# Reading an antibody interface with a Rieske domain

The target, a Rieske domain-containing protein from Alcanivoracaceae: MFHRIIRTLELYDGLRLPVRVAGVELLLVHDDGRTWLIQRRCPHGDFPLERATVHRGVLRCPGHGLEFSLDSGRCPGQSYQLRRYHIDYEGPWLGVWVADGD

The starting antibody Fv: VH: EVQLVESGAEVKKPGSSVKVSCKASGYTFTDHEIHWVRQAPGQGLEWMGGIDPGDGRTYYAQKFQGRVTITADESTSTAYMELSSLRSEDTAVYYCARDDEIILFAMGVWGQGTTVTVSS VL: QSALTQPASVSGSLGQSVTISCTGTSSDVERYLGVSWYQQHPGKAPNLMIYERLFISGVSNRFSGSKSGNTASLTISGLQAEDEADYYCSSTLIDVTIVFGGGTKLTVL

Backbone model:
């Protein structure tokens, strides 16, 4: 089942949209023409990522300043991994496909 | 259709407590937070606190810390707000609200409001 | 202690545009989440109109949001009589603490 999040025409650079998708809290990030869907809270200390800075595809957690690649999810020098979710498009909508009954 | 239905109006004496209920329907109760917002006559909106029914986590405005208790009963899909040590300035309409279907912390669904009158 | 400052009242004529401002305070220097806007008619519960620049499903696109510095703005174009209401901005801080502006009464002339 396709879960709609936002119309693609509404995306803008600097967008940090905390959302709920199939009961899971996520964060939609749009920056420099690119879009990511990630876990809402930092894997290091559970700090909300809505205020995280994003620069050249690197997200910096406001809690302890750990930096994660949005392309790989990795935090250099650490074992922490930022979970990322595959996004899809259906008509004017950005969203995600979720298996029925999941 | 998603709905929040609040309990009926209350008249209370100073020093007593009030407990307002908010019965949710049309969605999975544990998937969304419930927040409580009050509005005194002729005044603005004031957030009191909220609850995540999925894990029981509560949030309270500093002004109400120690006087407000917010709970949820998953089996009845009902949230509750109890305000103690009532004073005349607590006379207000008390709303429960659920976050938007998609956007967190934007209150997309509101109860009809419960009028609580505190008078001697 | 956080406050969002709104003008007490604004007015506009039918068919015109009006803008309502919402300015954050220094005690919560930057909002941790975006700004939402609510419309409230007398005797009714508030209604979510806009989150940031995003259009809300079922809400007219005559309502638009913007931000410049520490000030968020709600613009209502093509004013209609039913737009006469109270408008509140709201934001959420890092601890999921929610704050409302003081409200703005819009009068349609």
């Amino acid at each position: 089942m396709f879960h709609r999040i936002i119309r693609t025409l509404e995306l803008y650079d600097g967008l940090r949209l905390p959302v709920r998708v199939a009961g899971v809290e996520l964060l939609l990030v749009h920056d420099d023409g690119r879009t990511w869907l990630i876990q809402r809270r930092c894997p290091h200390g559970d700090f909300p990522l809505e205020r995280a800075t994003v620069h050249r595809g690197v997200l910096r957690c406001p809690g302890h300043g750990l930096e994660f690649s949005l392309d790989s999810g990795r935090c250099p020098g650490q074992s922490y991994q930022l979970r990322r979710y595959h996004i899809d498009y259906e008509g004017p909508w950005l969203g995600v496909w979720v298996a029925d009954g999941d | 259709e998603v709905q929040l239905v609040e309990s009926g109006a209350e008249v209370k004496k100073p020093g007593s407590s009030v407990k307002v209920s908010c019965k949710a329907s049309g969605y999975t109760f544990t998937d969304h937070e419930i927040h409580w917002v009050r509005q005194a006559p002729g005044q603005g909106l004031e957030w009191m606190g909220g609850i995540d029914p999925g894990d029981g986590r509560t949030y309270y405005a500093q002004k109400f810390q120690g006087r407000v208790t917010i709970t949820a009963d998953e089996s009845t899909s009902t949230a509750y707000m109890e305000l103690s040590s009532l004073r005349s300035e607590d006379t207000a309409v008390y709303y429960c609200a659920r976050d938007d279907e998609i956007i967190l912390f934007a209150m997309g669904v509101w109860g009809q409001g419960t009028t609580v009158t505190v008078s001697s | 202690q956080s406050a969002l400052t709104q003008p007490a009242s604004v007015s506009g004529s039918l068919g015109q545009s009006v803008t309502i401002s919402c300015t954050g305070t220094s005690s919560d220097v930057e909002r941790y989440l975006g700004v939402s806007w609510y419309q409230q008619h007398p005797g009714k519960a508030p209604n979510l109109m806009i989150y940031e620049r995003l259009f809300i499903s079922g809400v007219s696109n005559r309502f638009s949001g913007s931000k410049s510095g520490n000030t968020a703005s709600l613009t209502i174009s093509g004013l209609q009589a039913e737009d006469e209401a109270d408008y509140y901005c709201s934001s959420t801080l890092i601890d999921v603490t929610i704050v409302f502006g003081g409200g703005t009464k819009l009068t349609v002339l």

The site centers on a target strand carrying L17, P18, V19 and R20. Around it lie I6, E10 and Y12, the acidic E25, and loops presenting R40, R41, F47, P48, E50 and R51. The antibody's CDR-H3 pairs with the strand through backbone hydrogen bonds, while its other loops meet the surrounding surface.

Antibody residues are marked VH or VL and numbered sequentially along each chain; unmarked residues belong to the target. Each variant is compared with the template, the best design so far. However plausible they look, all structures and binding effects here are computed, not measured.

## The central strand and its neighbors

The first variant combines VH H32E with VL L54F, and it ranks lower than the starting template. In the template, VH H32 lies against R20 and hydrogen-bonds to it, while VL L54 nestles among I6, E10 and L17. A glutamate might seem a natural partner for arginine, and phenylalanine keeps the VL position hydrophobic, though bulkier. The variant cannot be placed reliably on the target, however, and the effects of its changes cannot be separated.

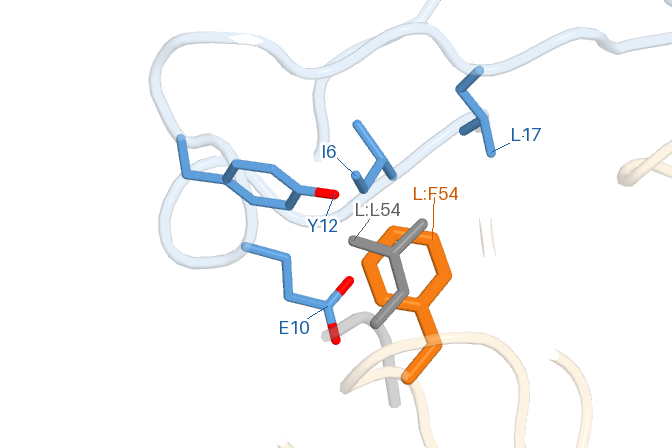
VL L54F beside I6, E10, Y12 and L17, with the old side chain in gray, the new one in orange and target residues in blue. These views use one predicted model apiece and draw its polar contacts as dashes; the description keeps to bonds found in a majority of the models.

VL Y51I is computed to be unfavorable. Although it is a framework residue, the tyrosine rests on L17 of the central strand. The isoleucine model is too uncertain to read, but a short, branched side chain probably cannot cover L17 as a broad ring does.

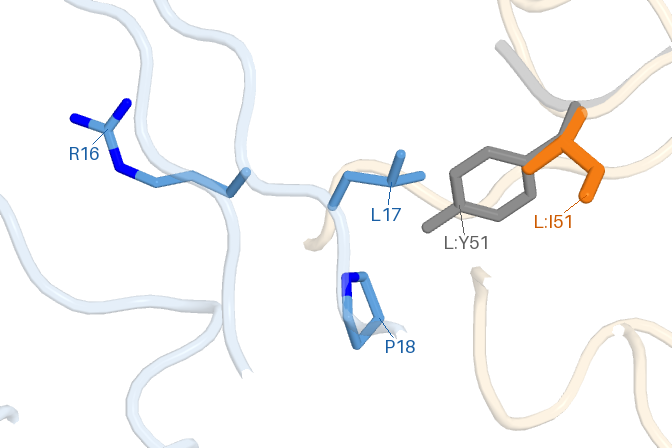
VL Y51I near R16, L17 and P18, with the variant superimposed on the template's pose.

For VL E30D, the predicted effect is negative. This CDR-L1 glutamate only grazes R51, and the aspartate variant has no dependable placement. The charge is the same, so the shorter reach may matter, although so faint a contact hardly explains the result.

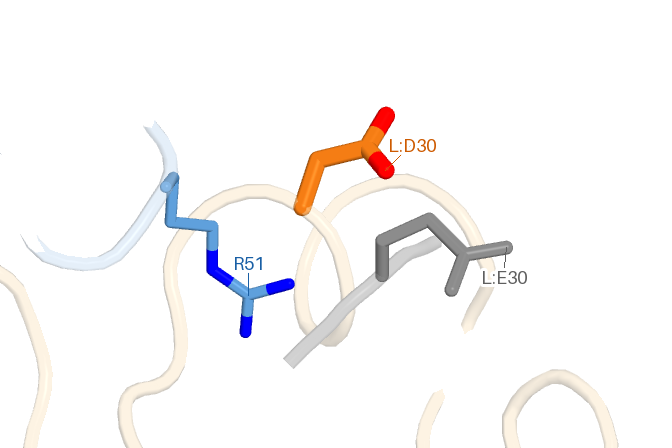
VL E30D next to R51.

VL L33M ranks about level with the template, which keeps its leucine. Both side chains lean on E50, whose methylene groups offer some nonpolar surface. Elsewhere, VL E52 gains a hydrogen bond to Y12 and VL I94 loses contact with F47, shifts that may offset each other.

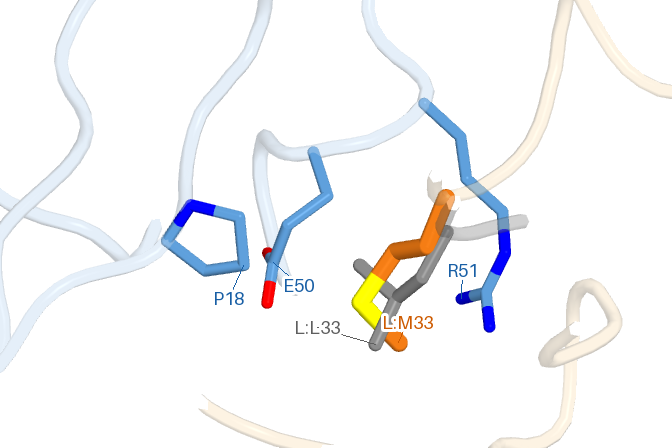
VL L33M with P18, E50 and R51.

## CDR-H3 and the surrounding arginines

VH L104F brings a large predicted loss. The leucine sits at the heart of the site: its backbone hydrogen-bonds to that of P18, and it fits against P18, V19, R20, E25 and R40. With phenylalanine, no trustworthy complex emerges. A likely reading is that this space is too tight for a rigid aromatic ring, however hydrophobic.

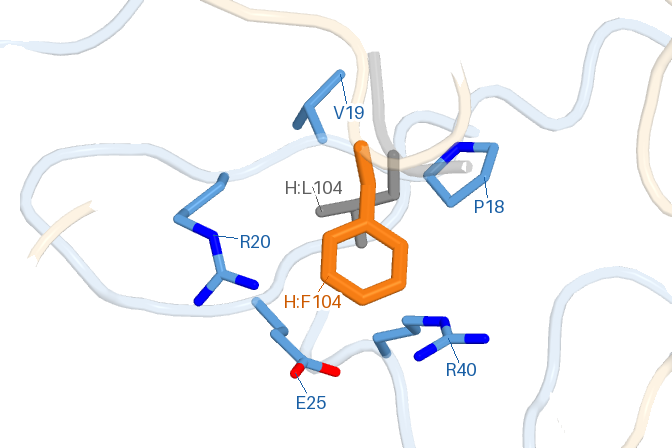
VH L104F among P18, V19, R20, E25 and R40.

Together, VH R57Y and VH E101Q rank far lower. In the template, VH R57 of CDR-H2 lies near the similarly charged R41, and VH E101 of CDR-H3 just brushes R20. The variant removes a possible repulsion, but also an acid beside a target arginine. Its geometry is uncertain, and the old contacts do not account for so large a drop.

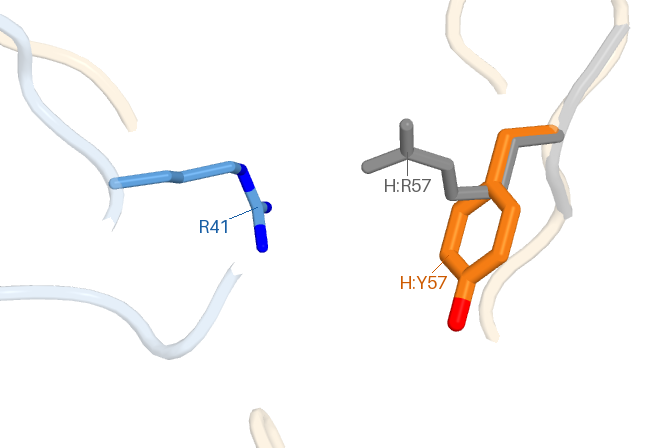
VH R57Y near R41, with the variant overlaid on the template's pose.

VH F105N is computed to be roughly neutral and is not kept. The phenylalanine lies against R40, whereas the asparagine hydrogen-bonds to it. Arginine offers both a flat face and hydrogen-bond donors, so one kind of contact can plausibly stand in for the other.

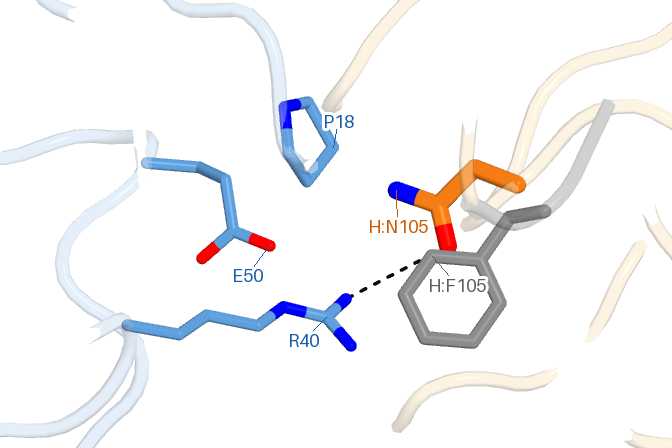
VH F105N with P18, R40 and E50.

Pairing VH H32R with VH L104V has a negative predicted effect. The first change puts a positive charge where histidine hydrogen-bonds to R20, and the second shortens the leucine that covers the strand. Either could be costly, and without a reliable model of the complex neither can be singled out.

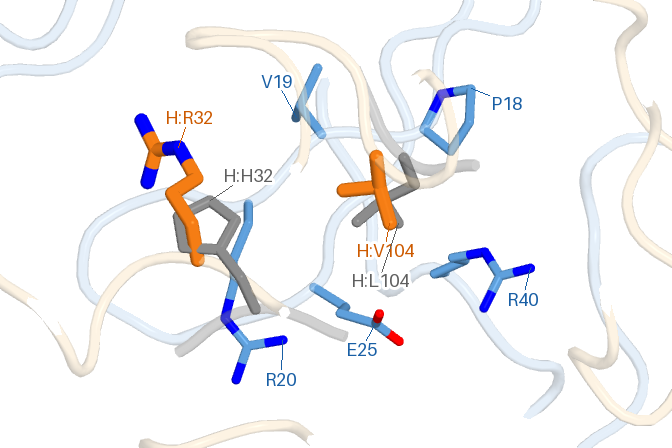
VH L104V and VH H32R with P18, V19, R20, E25 and R40.

VH L104V combined with VL E30K ranks lower. Here the shorter CDR-H3 side chain comes with a charge reversal near R51, and the antibody's placement is unresolved. Lost packing and charge repulsion are both reasonable suspects. Valine appears in both of these pairs, but neither tests it alone.

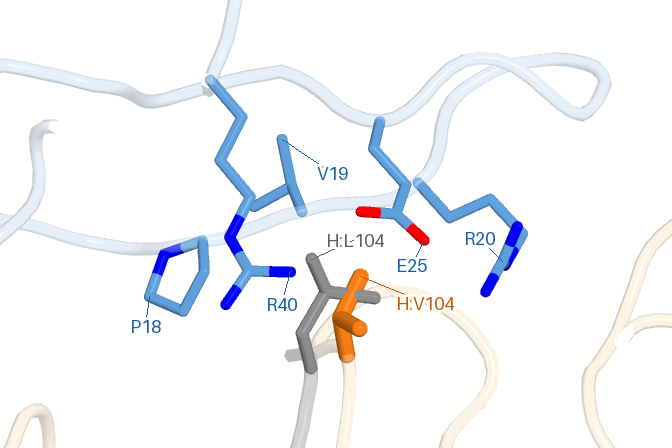
VH L104V facing P18, V19, R20, E25 and R40.

VH L104S gives a predicted loss. Serine could in principle keep the backbone hydrogen bond to P18, but it is small and polar, with little to replace leucine's packing. Its model is not firm enough to confirm this. Taken with phenylalanine, the result suggests that the position needs a nonpolar side chain of about leucine's size and shape.

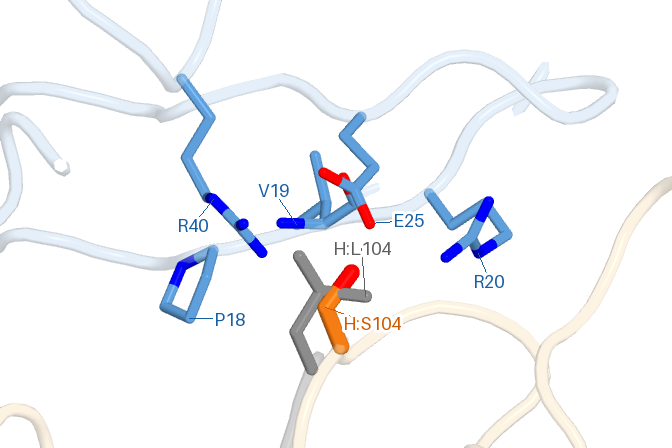
VH L104S amid P18, V19, R20, E25 and R40.

## CDR-L1, CDR-H1 and the rim of the site

VL L33I leaves the ranking essentially unchanged, and leucine stays. Isoleucine retains the contact with E50 and also reaches P18, while across the interface VH H32 loses its hydrogen bond and packing with R20. As with methionine, the VL position seems to accept another medium-sized hydrophobic residue.

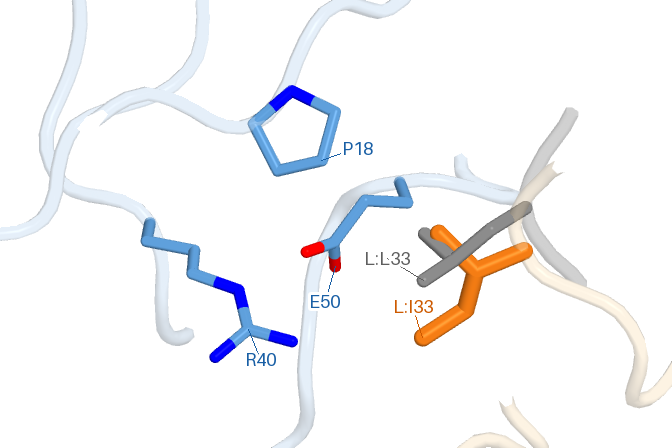
VL L33I beside P18, R40 and E50.

The variant with VH F105D and VL Y32D is computed to be unfavorable. In the template, VH F105 rests on R40 and VL Y32 makes glancing contact with R51. Acids near these arginines look attractive on paper, yet no convincing arrangement is found. Short aspartates may fail to form salt bridges that repay the loss of the rings and the cost of shedding water.

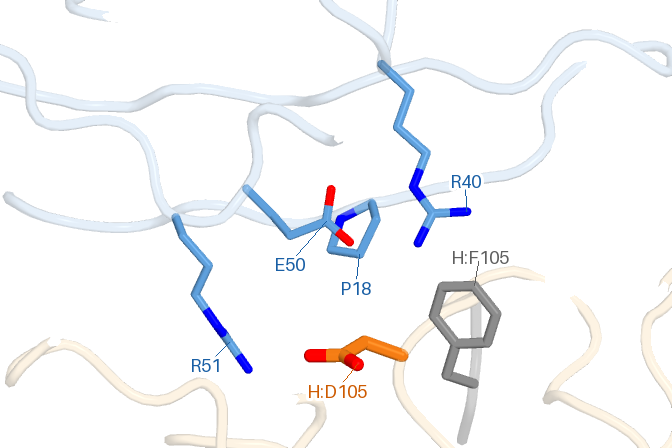
VH F105D with P18, R40, E50 and R51.

VH D31W with VL I94N makes little predicted difference, and the pair is set aside. The tryptophan preserves the backbone hydrogen bond to R20 and adds packing on A22 and G23. The asparagine gives up isoleucine's contacts with F47 and P48 and only skims R51. Meanwhile VL D95 settles against P48, and VH H32 loses its hydrogen bond to R20. A neutral total may therefore hide opposing effects.

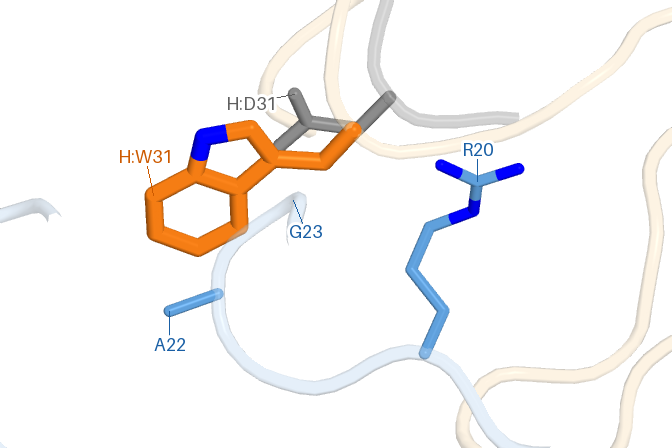
VH D31W near R20, A22 and G23.

## The VL loops facing R40, R41 and R51

VL V96D gives a large predicted gain and becomes the template. The valine, in CDR-L3, has no lasting contact with the target, whereas aspartate forms salt bridges with both R40 and R41. These apparently outweigh its closeness to the acidic E25.

Other contacts shift too. VL L33 gains packing on P48 and VL Y51 on P18, while VL K67 comes near the like-charged R51. The hydrogen bond from VH H32 to R20 disappears, as does the backbone hydrogen bond between VL F55 and E10. The simplest interpretation is that a previously idle position now complements a cluster of positive charge.

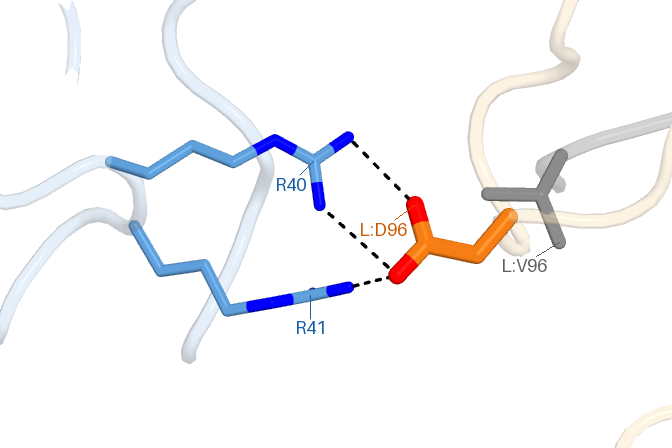
VL V96D with R40 and R41.

On this template, VL E30Q ranks lower. The glutamate has only a marginal contact with R51, and the glutamine variant actually adds a backbone hydrogen bond to it, so the contacts do not explain the outcome. Since aspartate also ranks lower, both charge and length may matter, perhaps through longer-range attraction to R51.

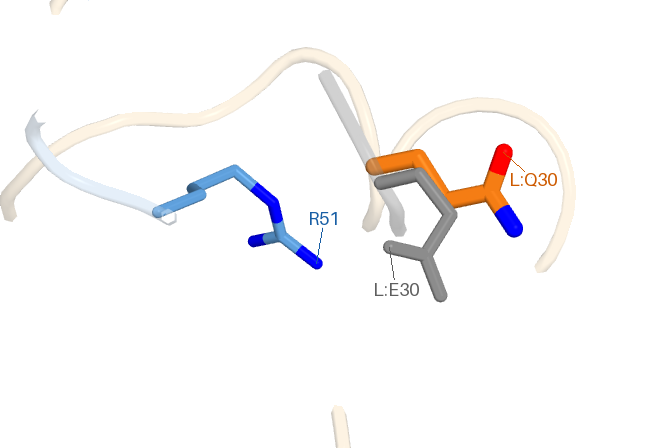
VL E30Q next to R51.

## Around V19, R20 and E25

The predicted effect of VH I102V with VL F55M is positive, and both changes enter the template. Like the isoleucine before it, the valine touches I5 and V19 and pairs backbone to backbone with R20. In CDR-L2, methionine stays at the fringe of E10, just as phenylalanine does. The unchanged contacts offer no explanation, and neither change can take the credit alone.

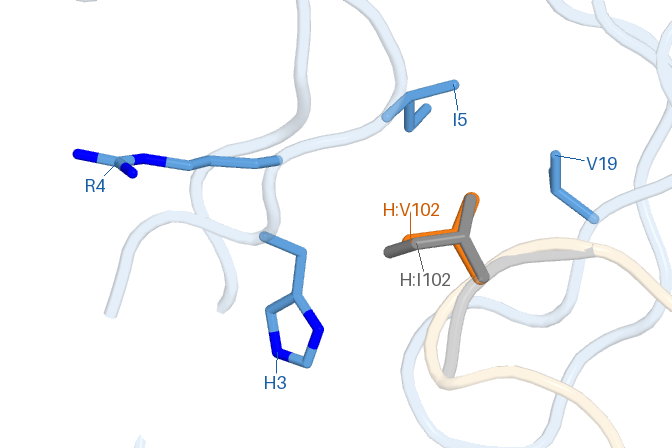
VH I102V with target residues H3, R4, I5 and V19.

VH R57N together with VL D96Q is computed to be strongly unfavorable. In the current template, VH R57 forms a salt bridge with E25, whereas asparagine makes no persistent contact. Glutamine at VL 96 still reaches R40 and R41, but with hydrogen bonds in place of salt bridges, and VL L33 slips off P48. The result is consistent with charge pairing being important here, though it does not show how the loss divides between the changes.

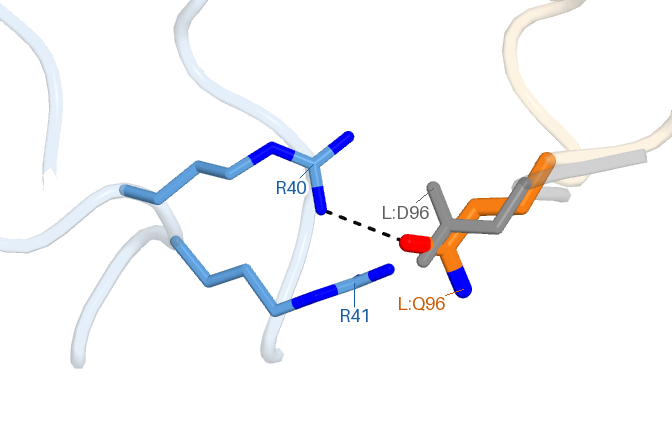
VL D96Q with R40 and R41.

VH E33N ranks higher and is carried forward. The CDR-H1 glutamate forms a salt bridge with R20 in the template, but also sits close to E25. Asparagine holds R20 by a hydrogen bond and brings no negative charge. Relief of repulsion probably outweighs the lost salt bridge, a reminder to judge a charge against all its neighbors.

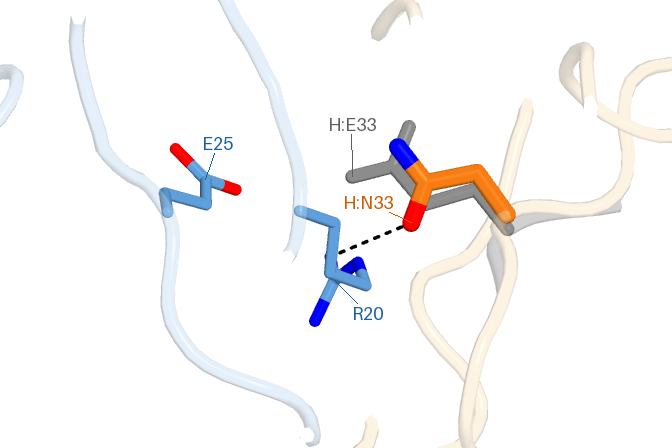
VH E33N near R20 and E25.

## The interface as a whole

The best design carries VH E33N, VH I102V, VL F55M and VL V96D. It ranks far higher than the start, and its interface is predicted with confidence.

Its sequence: VH: EVQLVESGAEVKKPGSSVKVSCKASGYTFTDHNIHWVRQAPGQGLEWMGGIDPGDGRTYYAQKFQGRVTITADESTSTAYMELSSLRSEDTAVYYCARDDEVILFAMGVWGQGTTVTVSS VL: QSALTQPASVSGSLGQSVTISCTGTSSDVERYLGVSWYQQHPGKAPNLMIYERLMISGVSNRFSGSKSGNTASLTISGLQAEDEADYYCSSTLIDDTIVFGGGTKLTVL

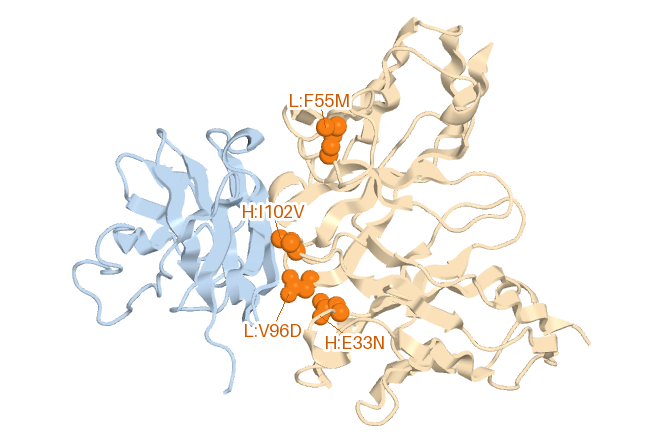
The final complex, with the target in pale blue, the antibody in pale orange and side chains that differ from the start as orange spheres.

The predictions favor a binder that pairs its CDR-H3 backbone with P18 and R20 and covers that strand with aliphatic side chains: valine at VH 102, isoleucine at VH 103 and especially leucine at VH 104. Alongside, they prefer tyrosine at VL 51, over L17 and P18. There is more freedom at VL 33, where leucine, methionine and isoleucine rank alike, and at VH 105, where either phenylalanine or asparagine can meet R40.

Around this core, they favor carefully placed charge: aspartate at VL 96 for R40 and R41, glutamate at VL 30 near R51, and neutral asparagine at VH 33, where R20 and E25 are both close. They argue against a bulky ring or a small polar residue at VH 104, against shortening or neutralizing VL E30, and against assuming that every target arginine needs an acid beside it.